The target is a DUF429 domain-containing protein from Pontibacter, possibly a single domain of it. Its site is made mostly of loops, with some helix and strand, and mixes hydrophobic and charged side chains. The binder is a nanobody, numbered sequentially along its chain rather than by an antibody scheme. Every structure and binding outcome here comes from computation, not experiment.

Target sequence: MDDTHMGIDFGAKLAGTTAVAMVRDGALRLWQSEKGKDADSWLLYLIAELQPKVIFLDAPLSLPKVYAREAFTTASDFFYRQADREVQAMSPMFIGGLTARAIKLRTQLAAQGIAVLETYPSQANRLLFPHLQGYKKSLAALPTYAGALQGLLSCPLPIPPANWHQVDAILAWNSSYRHLHHQAILYGDPKEGVVIV

Starting nanobody: EVQLQASGGGFVQPGGSLRLSCAASGSTSSIDAIGWFRQAPGKEREFVSAIGWRGSDYSYYADSVKGRFTISRDNSKNTVYLQMNSLRAEDTATYYCAPGEEAKDPNDFDYWGQGTQVTVSS

Predicted starting complex, target first:
Amino acid sequence: MDDTHMGIDFGAKLAGTTAVAMVRDGALRLWQSEKGKDADSWLLYLIAELQPKVIFLDAPLSLPKVYAREAFTTASDFFYRQADREVQAMSPMFIGGLTARAIKLRTQLAAQGIAVLETYPSQANRLLFPHLQGYKKSLAALPTYAGALQGLLSCPLPIPPANWHQVDAILAWNSSYRHLHHQAILYGDPKEGVVIV
Amino acid sequence: EVQLQASGGGFVQPGGSLRLSCAASGSTSSIDAIGWFRQAPGKEREFVSAIGWRGSDYSYYADSVKGRFTISRDNSKNTVYLQMNSLRAEDTATYYCAPGEEAKDPNDFDYWGQGTQVTVSS
């Protein structure tokens, strides 16, 4: 069973928009942070309880390669990684503090033997649901997406997602499933950091 | 909570200029950067320009607007400006501004406000 990997939609620290998806007792379960409370502390507590081996995180885990300390590079993009351009993601430099928190989280979890890999749910949506409309446009499309997810996933989803952050956590989980089953697509330059969908 | 309000749109002829404003209010101390985005009918929202919020000299422009648009900031007014020169028909769109941490995905609809319409037409 695919109960060793976790999907995370990583949000602003106090916004209550960090969502988690993981299989427990044969079904995909959802958790979400609370507005006004430190999502990073909450997330570390939840990870300690659930003990995933692999996490797919919806946040940048690397910087453009011009910032690498290795020998001279010909790269000239100080804002975007190749992966960002390929999946139409925002620059890790623009979202700044969120990138820093994500890299810190990965570093902390690596010390515990937990692998953290980068994913991007908007790209998963483009690949999996190219004919659906309304992704992240309004809550009116959410029931359609809940039904499509229930038909796609390799396991039951007994409680439908309540918002788009929970949808994104499910998509991040599905990308980890695809990765473990050799179905994932990699975007970007491995020397700079890749997004796995 | 931080709130951003975009304004300053309008109708302009090709080659004309407009200046957009993004006024920030509320809890602005957590904002690292502010970005401008635009969405034309039938298209996905796309990045236009970004500037650092806390006095960083850091700014960036999409290739399609580089050399024509200038982003700037007035710290005393908590406002970011987008000066748009040499406007073209393809610049016609609704323009939005958003803080960096809330804009990691350009398709994220977590409140970006109503935007301001820019129409470039002869």

In the starting model, the binder's framework, CDR1 and CDR2 cover the target's Phe79, Met90 and Phe94, while CDR3 reaches charged target residues such as Asp58 and Lys136.

The first mutant combines E101F, K104V and D108W, and predicted binding is greatly reduced. The binder's Lys104 had formed salt bridges with the target's Asp9 and Asp58, while its Glu101 hydrogen-bonded to the backbone of target Leu98 and its Asp108 lay against target Lys136. The mutant cannot be placed reliably. Losing the lysine's charge pairing is a plausible cause, though the changes cannot be separated.

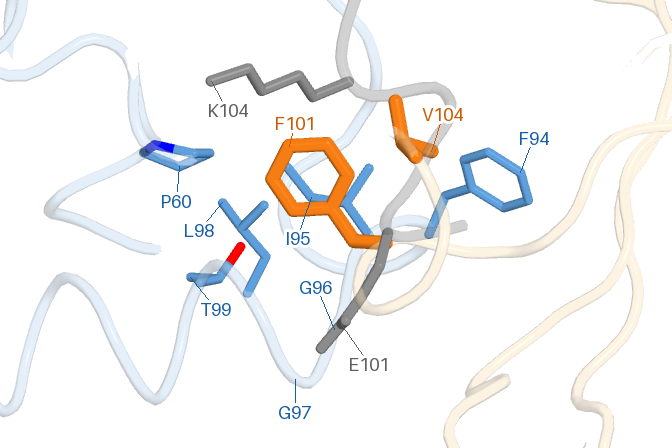
K104V and E101F overlaid on the earlier pose near target Phe94, Ile95 and Leu98, with old side chains gray, new ones orange and target residues blue. The close-ups each come from a single predicted structure, whose polar contacts are dashed; some don't hold up in repeat predictions, and the text doesn't count them.

Y58S with D105E is predicted to destabilize the complex severely, leaving no dependable binding position. The binder's Tyr58, in CDR2, had rested on target Phe79, and serine has no ring to offer there. Its Asp105 had bonded to the target's Ser122 and Lys136; glutamate keeps that charge on a longer arm.

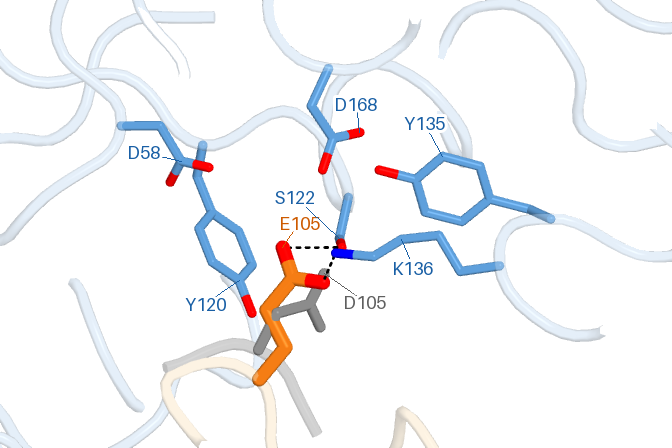
D105E with target Ser122, Lys136 and Asp168.

With Y58W, D105E and D108Q, predicted binding is improved, and this becomes the best design so far. The binder's Trp58 meets target Phe79 with a larger ring. Its Glu105 keeps the bonds to target Ser122 and Lys136, adds packing against Tyr120 and Lys136, and now has target Asp58 rather than Asp168 as its like-charged neighbor. Binder Gln108 stays against that lysine. Elsewhere, a salt bridge from binder Glu44 to target Lys137 replaces one from binder Glu1 to target Lys35. Since D105E is tolerated here, Y58S is the likelier culprit in the previous mutant.

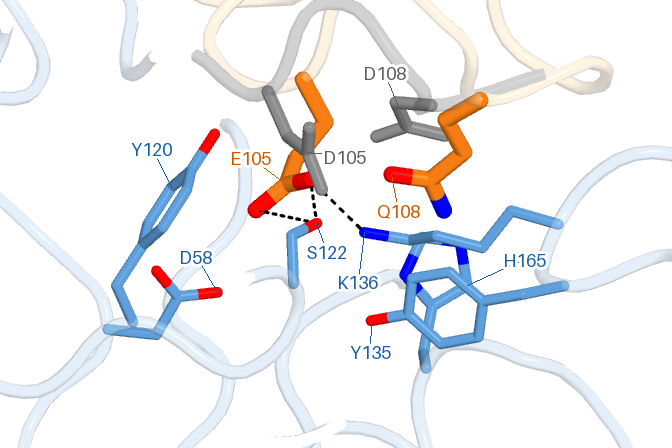
D105E and D108Q with target Tyr120, Ser122 and Lys136.

Adding G35W, A103Y and F109Y sharply reduces predicted binding. The binder's Gly35 had grazed target Phe94 and its Ala103 had sat against it, so large rings may crowd that spot. Binder Phe109 had nestled among the target's Lys137, Ser138, Leu139 and Trp164. The mutant's placement is too uncertain to tell which change matters.

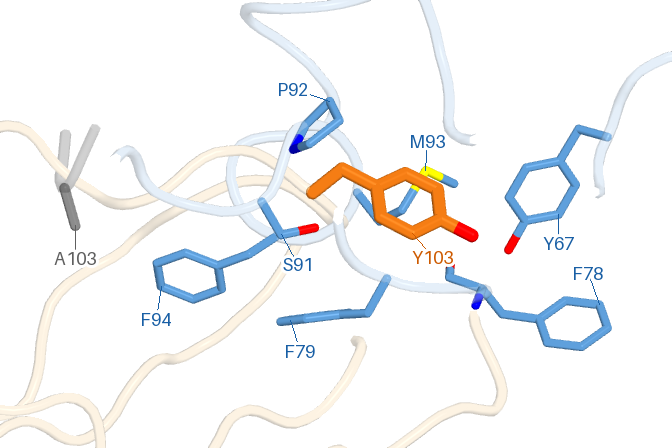
A103Y overlaid on the earlier pose near target Phe79, Met93 and Phe94.

E105T, N107T and D110L together are predicted to destabilize the complex greatly, and no trustworthy arrangement emerges. The binder's Asn107 and Asp110 had been only marginal contacts. Suspicion therefore falls on binder position 105, where short, neutral threonine cannot reproduce glutamate's salt bridge to target Lys136.

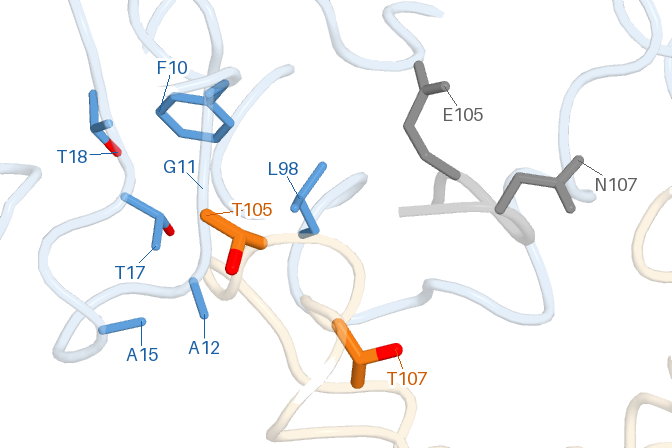
E105T and N107T overlaid on the earlier pose near target Gly11, Ala12 and Thr17.

For E105L with F109R, predicted binding again drops steeply, with no reliable docking. Leucine at binder position 105 can form neither the hydrogen bond to target Ser122 nor the salt bridge to target Lys136. Arginine replaces the binder's Phe109 ring with a positive charge beside the target's Lys136 and Lys137. Either could be costly.

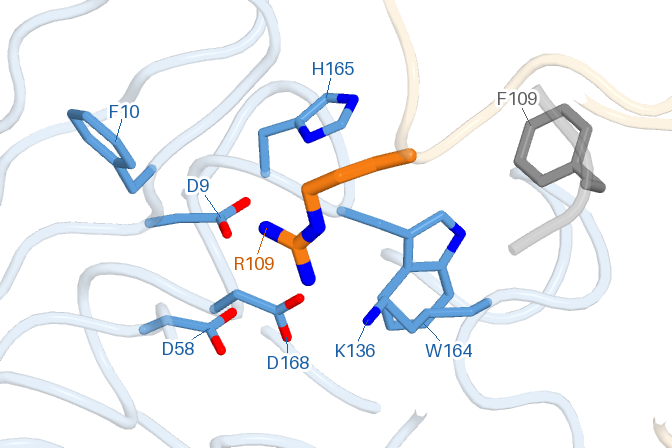
F109R with target Lys136, Trp164 and His165.

The mutant carrying G35T, A50R and G100A shows a large loss of predicted binding. The binder's Ala50 had lain against target Phe94, with its Gly35 and Gly100 at the edge of the same ring. All three replacements add bulk, and arginine brings charge to a hydrophobic patch. Crowding is a reasonable inference, although the new geometry is unresolved.

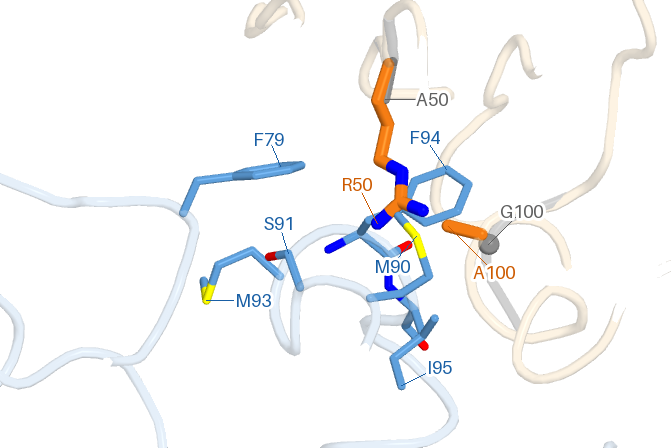
A50R and G100A overlaid on the earlier pose near target Phe79, Met90 and Phe94.

A103L, F109L and D110T are predicted to destabilize the complex substantially. The binder's Leu109 and Thr110 make no lasting contact, so the backbone hydrogen bond from Phe109 to target Lys136 and the packing around it are gone. Binder Leu103 only skims the target's Met90, Phe94 and Ile95. Target Phe94 also shifts from the binder's Ala33 and Phe37 toward its Phe47, Trp58 and Tyr60, suggesting that the nanobody slides once CDR3 loses its hold.

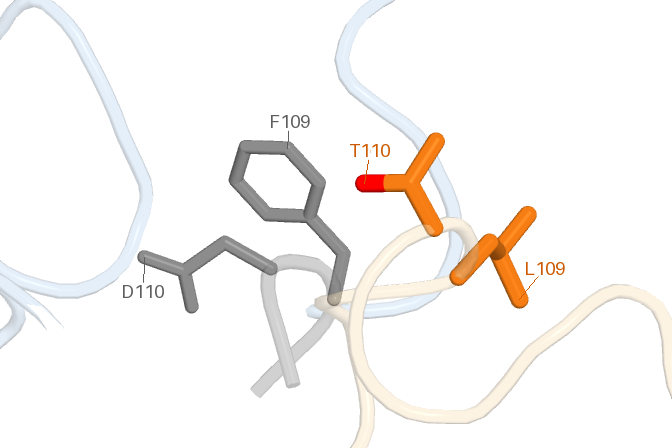
F109L and D110T with the old binder overlaid on the new pose and no target residue close enough to draw.

Combining I34Y, G100P and Y111E leaves predicted binding much reduced and the binder's position in doubt. The binder's Ile34 and Gly100 had brushed target Phe94, and its Tyr111 had brushed target Thr17 and His165. Such light contacts do not explain the loss. Proline may distort CDR3, or tyrosine may disturb the nanobody's core.

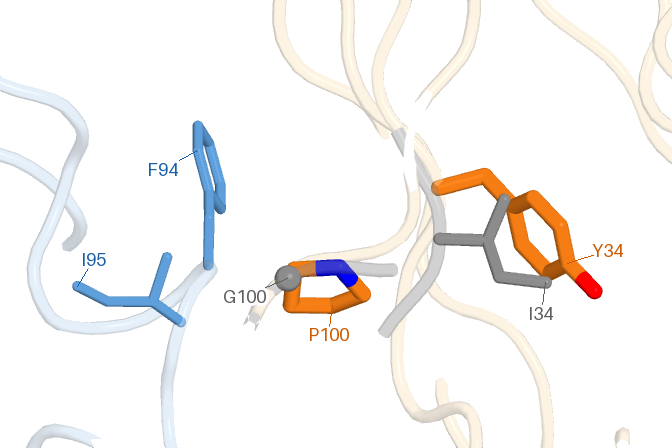
G100P and I34Y with target Phe94 and Ile95.

D32L, E101K and F109I are predicted to weaken the complex greatly, and the mutant finds no convincing placement. The binder's Asp32 had hydrogen-bonded to the backbone of target Gly97, which a leucine side chain cannot do. Binder Glu101 had paired with the target's own Arg101, so lysine could turn attraction into repulsion. Isoleucine also removes the binder's ring from beside target Leu139 and Trp164.

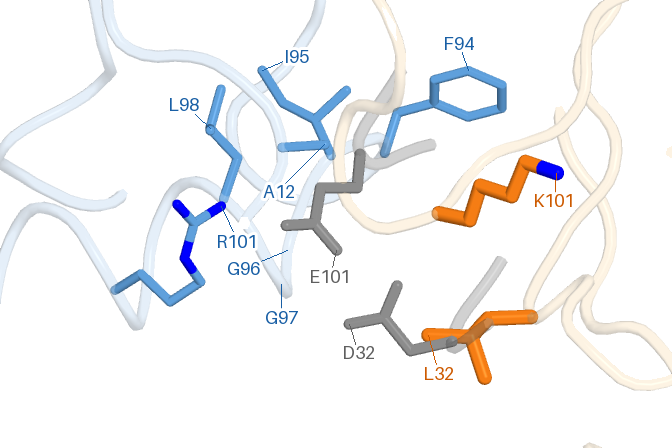
E101K and D32L with target Gly97, Leu98 and Arg101.

S30G, D32L and A103R are predicted to stabilize the complex, and all three enter the best design so far. Where the binder's Ala103 had rested against target Phe94, Arg103 reaches the target's Asp58 and Glu118 to form salt bridges. It also hydrogen-bonds to the backbone of target Thr119 and lies along target Ala59, Pro60, Ile95 and Tyr120, despite the like charge of target Arg81 nearby. A long side chain with a positive tip suits this acidic, partly hydrophobic pocket and probably drives the gain, though it is not tested alone.

Binder Leu32 now leans on target Gly97, so D32L seems an unlikely sole cause of the previous loss, while binder Gly30 stays clear of the target. The binder's Glu102 gains contact with target Gly11 and Ala12, and its Glu1 salt bridge returns as the Glu44 one disappears.

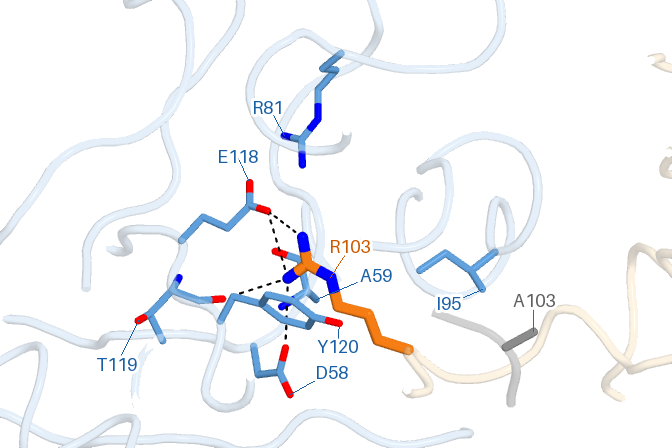
A103R with the old binder overlaid on the new pose, among target Asp58, Glu118, Thr119 and Tyr120.

With G35L, P99V and G100Y, predicted binding falls a long way. All three original binder residues had been at the fringe of target Phe94. The nanobody now sits differently, with Leu35 against target Pro158, Tyr100 against target Ile159 and Val99 making no consistent contact. The added bulk may no longer fit the original site.

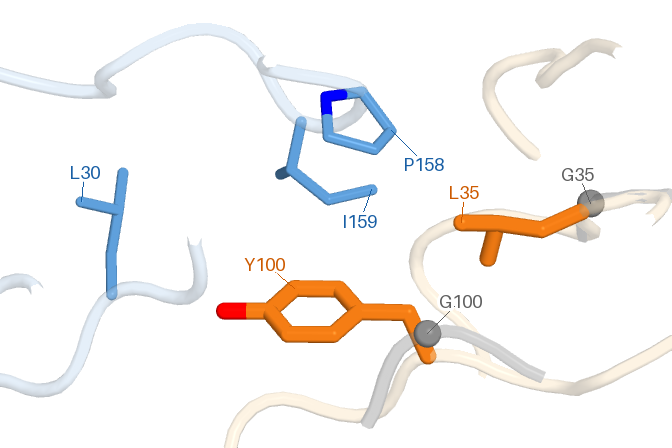
G100Y and G35L with the old binder overlaid on the new pose, near target Leu30, Pro158 and Ile159.

The combination of W58Y, R103H and Y111V is predicted to be strongly destabilizing and yields no reliable pose. Histidine is shorter than the binder's Arg103 and mostly neutral, so it probably cannot maintain the salt bridges to target Asp58 and Glu118. The other changes shrink the binder's rings against target Phe79 and Met90, replacing the latter with valine, and may contribute.

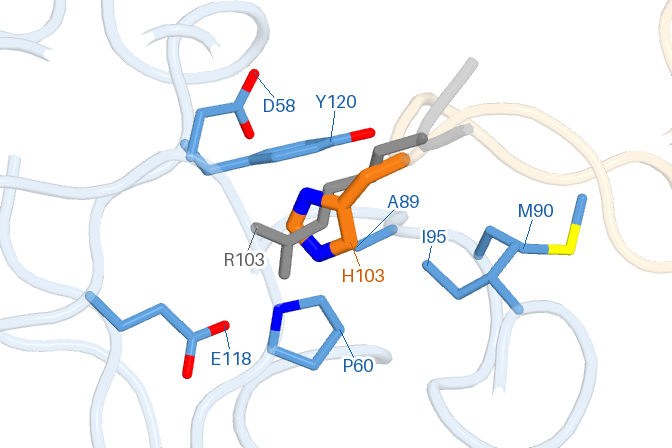
R103H with target Asp58, Glu118 and Tyr120.

Predicted binding is improved by S29D with D57N, and both are carried into the best design so far. Neither binder position, in CDR1 and CDR2 respectively, holds a persistent contact with the target before or after. Net charge is also unchanged, and the contacts do not explain the gain.

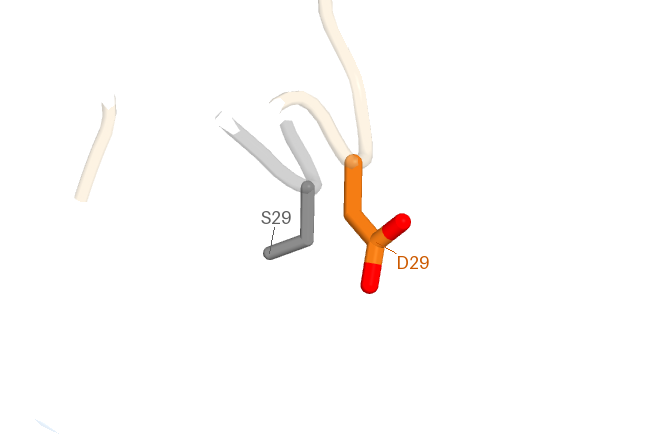
S29D, with no target residue close enough to draw.

A50M with A98Y markedly reduces predicted binding. The binder's Met50 touches target Phe79 as well as Phe94, and its Tyr98 presses on target Met90 and Phe94, where alanine had only grazed the latter. Binder Trp112 also gains target Met90. However, the binder's Phe47 loses target Phe79 and its Tyr111 loses target Met90. The larger side chains appear to displace existing packing, a reminder that new contacts need not improve an interface.

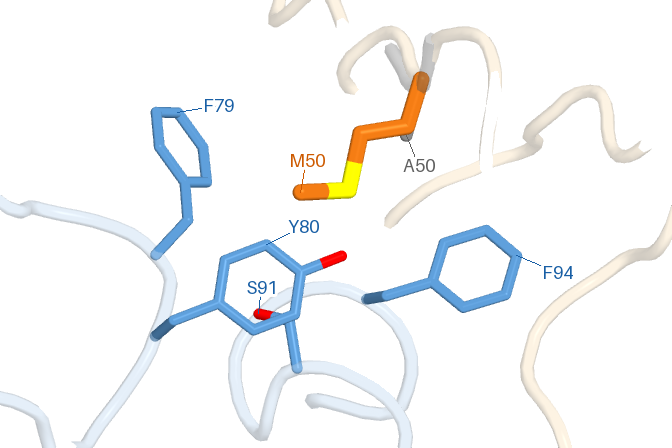
A50M with target Phe79, Tyr80 and Phe94.

E101Y and Q108E are predicted to destabilize the complex heavily, leaving its geometry uncertain. The binder's Glu101 had by now only light contact with the target's Ala12, Ile95 and Leu98, and its Gln108 had lain along target Lys136. Glutamate might seem a natural partner for that lysine, so these contacts offer no clear explanation.

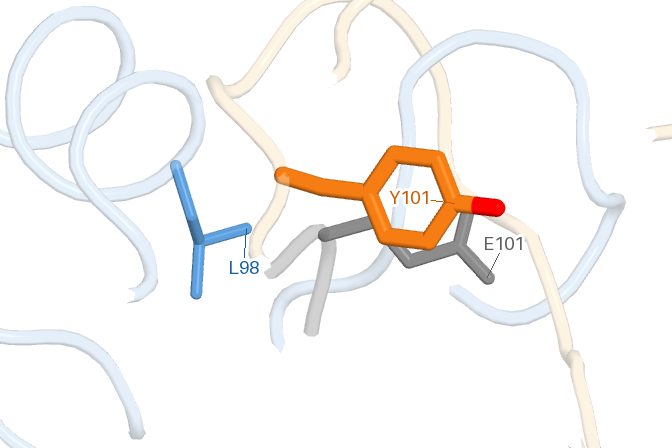
E101Y overlaid on the earlier pose near target Leu98.

The best design overall is the one completed by S29D and D57N, which also carries S30G, D32L, Y58W, A103R, D105E and D108Q. Its predicted binding is far better than that of the start, and its interface is modelled with confidence.

Final nanobody: EVQLQASGGGFVQPGGSLRLSCAASGSTDGILAIGWFRQAPGKEREFVSAIGWRGSNWSYYADSVKGRFTISRDNSKNTVYLQMNSLRAEDTATYYCAPGEERKEPNQFDYWGQGTQVTVSS

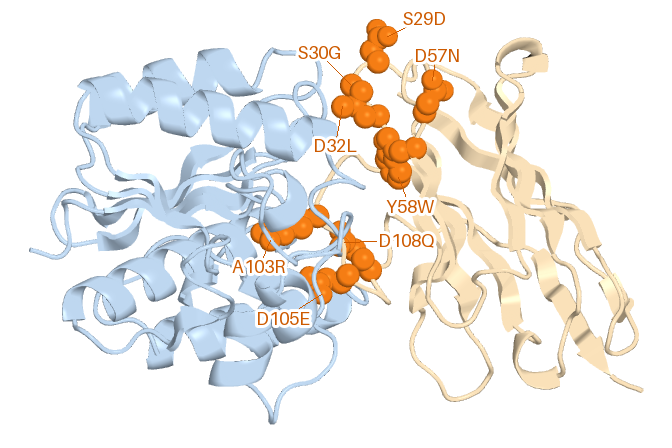
The whole final complex, with the target pale blue, the binder pale orange and side chains that differ from the start as orange spheres.

The predictions favor a binder that covers the target's hydrophobic patch with aromatic side chains: Phe47, Trp58 and Tyr60 against target Phe79, and Phe37 and Tyr111 against target Met90. Around target Phe94 they favor keeping binder positions 35, 50, 98 and 100 small. Leucine at binder position 32 fits against the target's Gly96 and Gly97.

In CDR3, they favor arginine at 103 for the target's Asp58 and Glu118, the pocket that binder Lys104 had approached before ending up against target Met90. They also favor an acidic residue at 105, where glutamate hydrogen-bonds to target Tyr120 and Ser122, and phenylalanine at 109 against target Lys137, Ser138 and Leu139.

The changes to avoid, on these predictions, are added bulk at the small positions around target Phe94, loss of the ring at binder position 58, loss of charge at 103 or 105, and replacement of Glu101 or Phe109. Because every mutant carries several changes, each preference is an inference from combinations.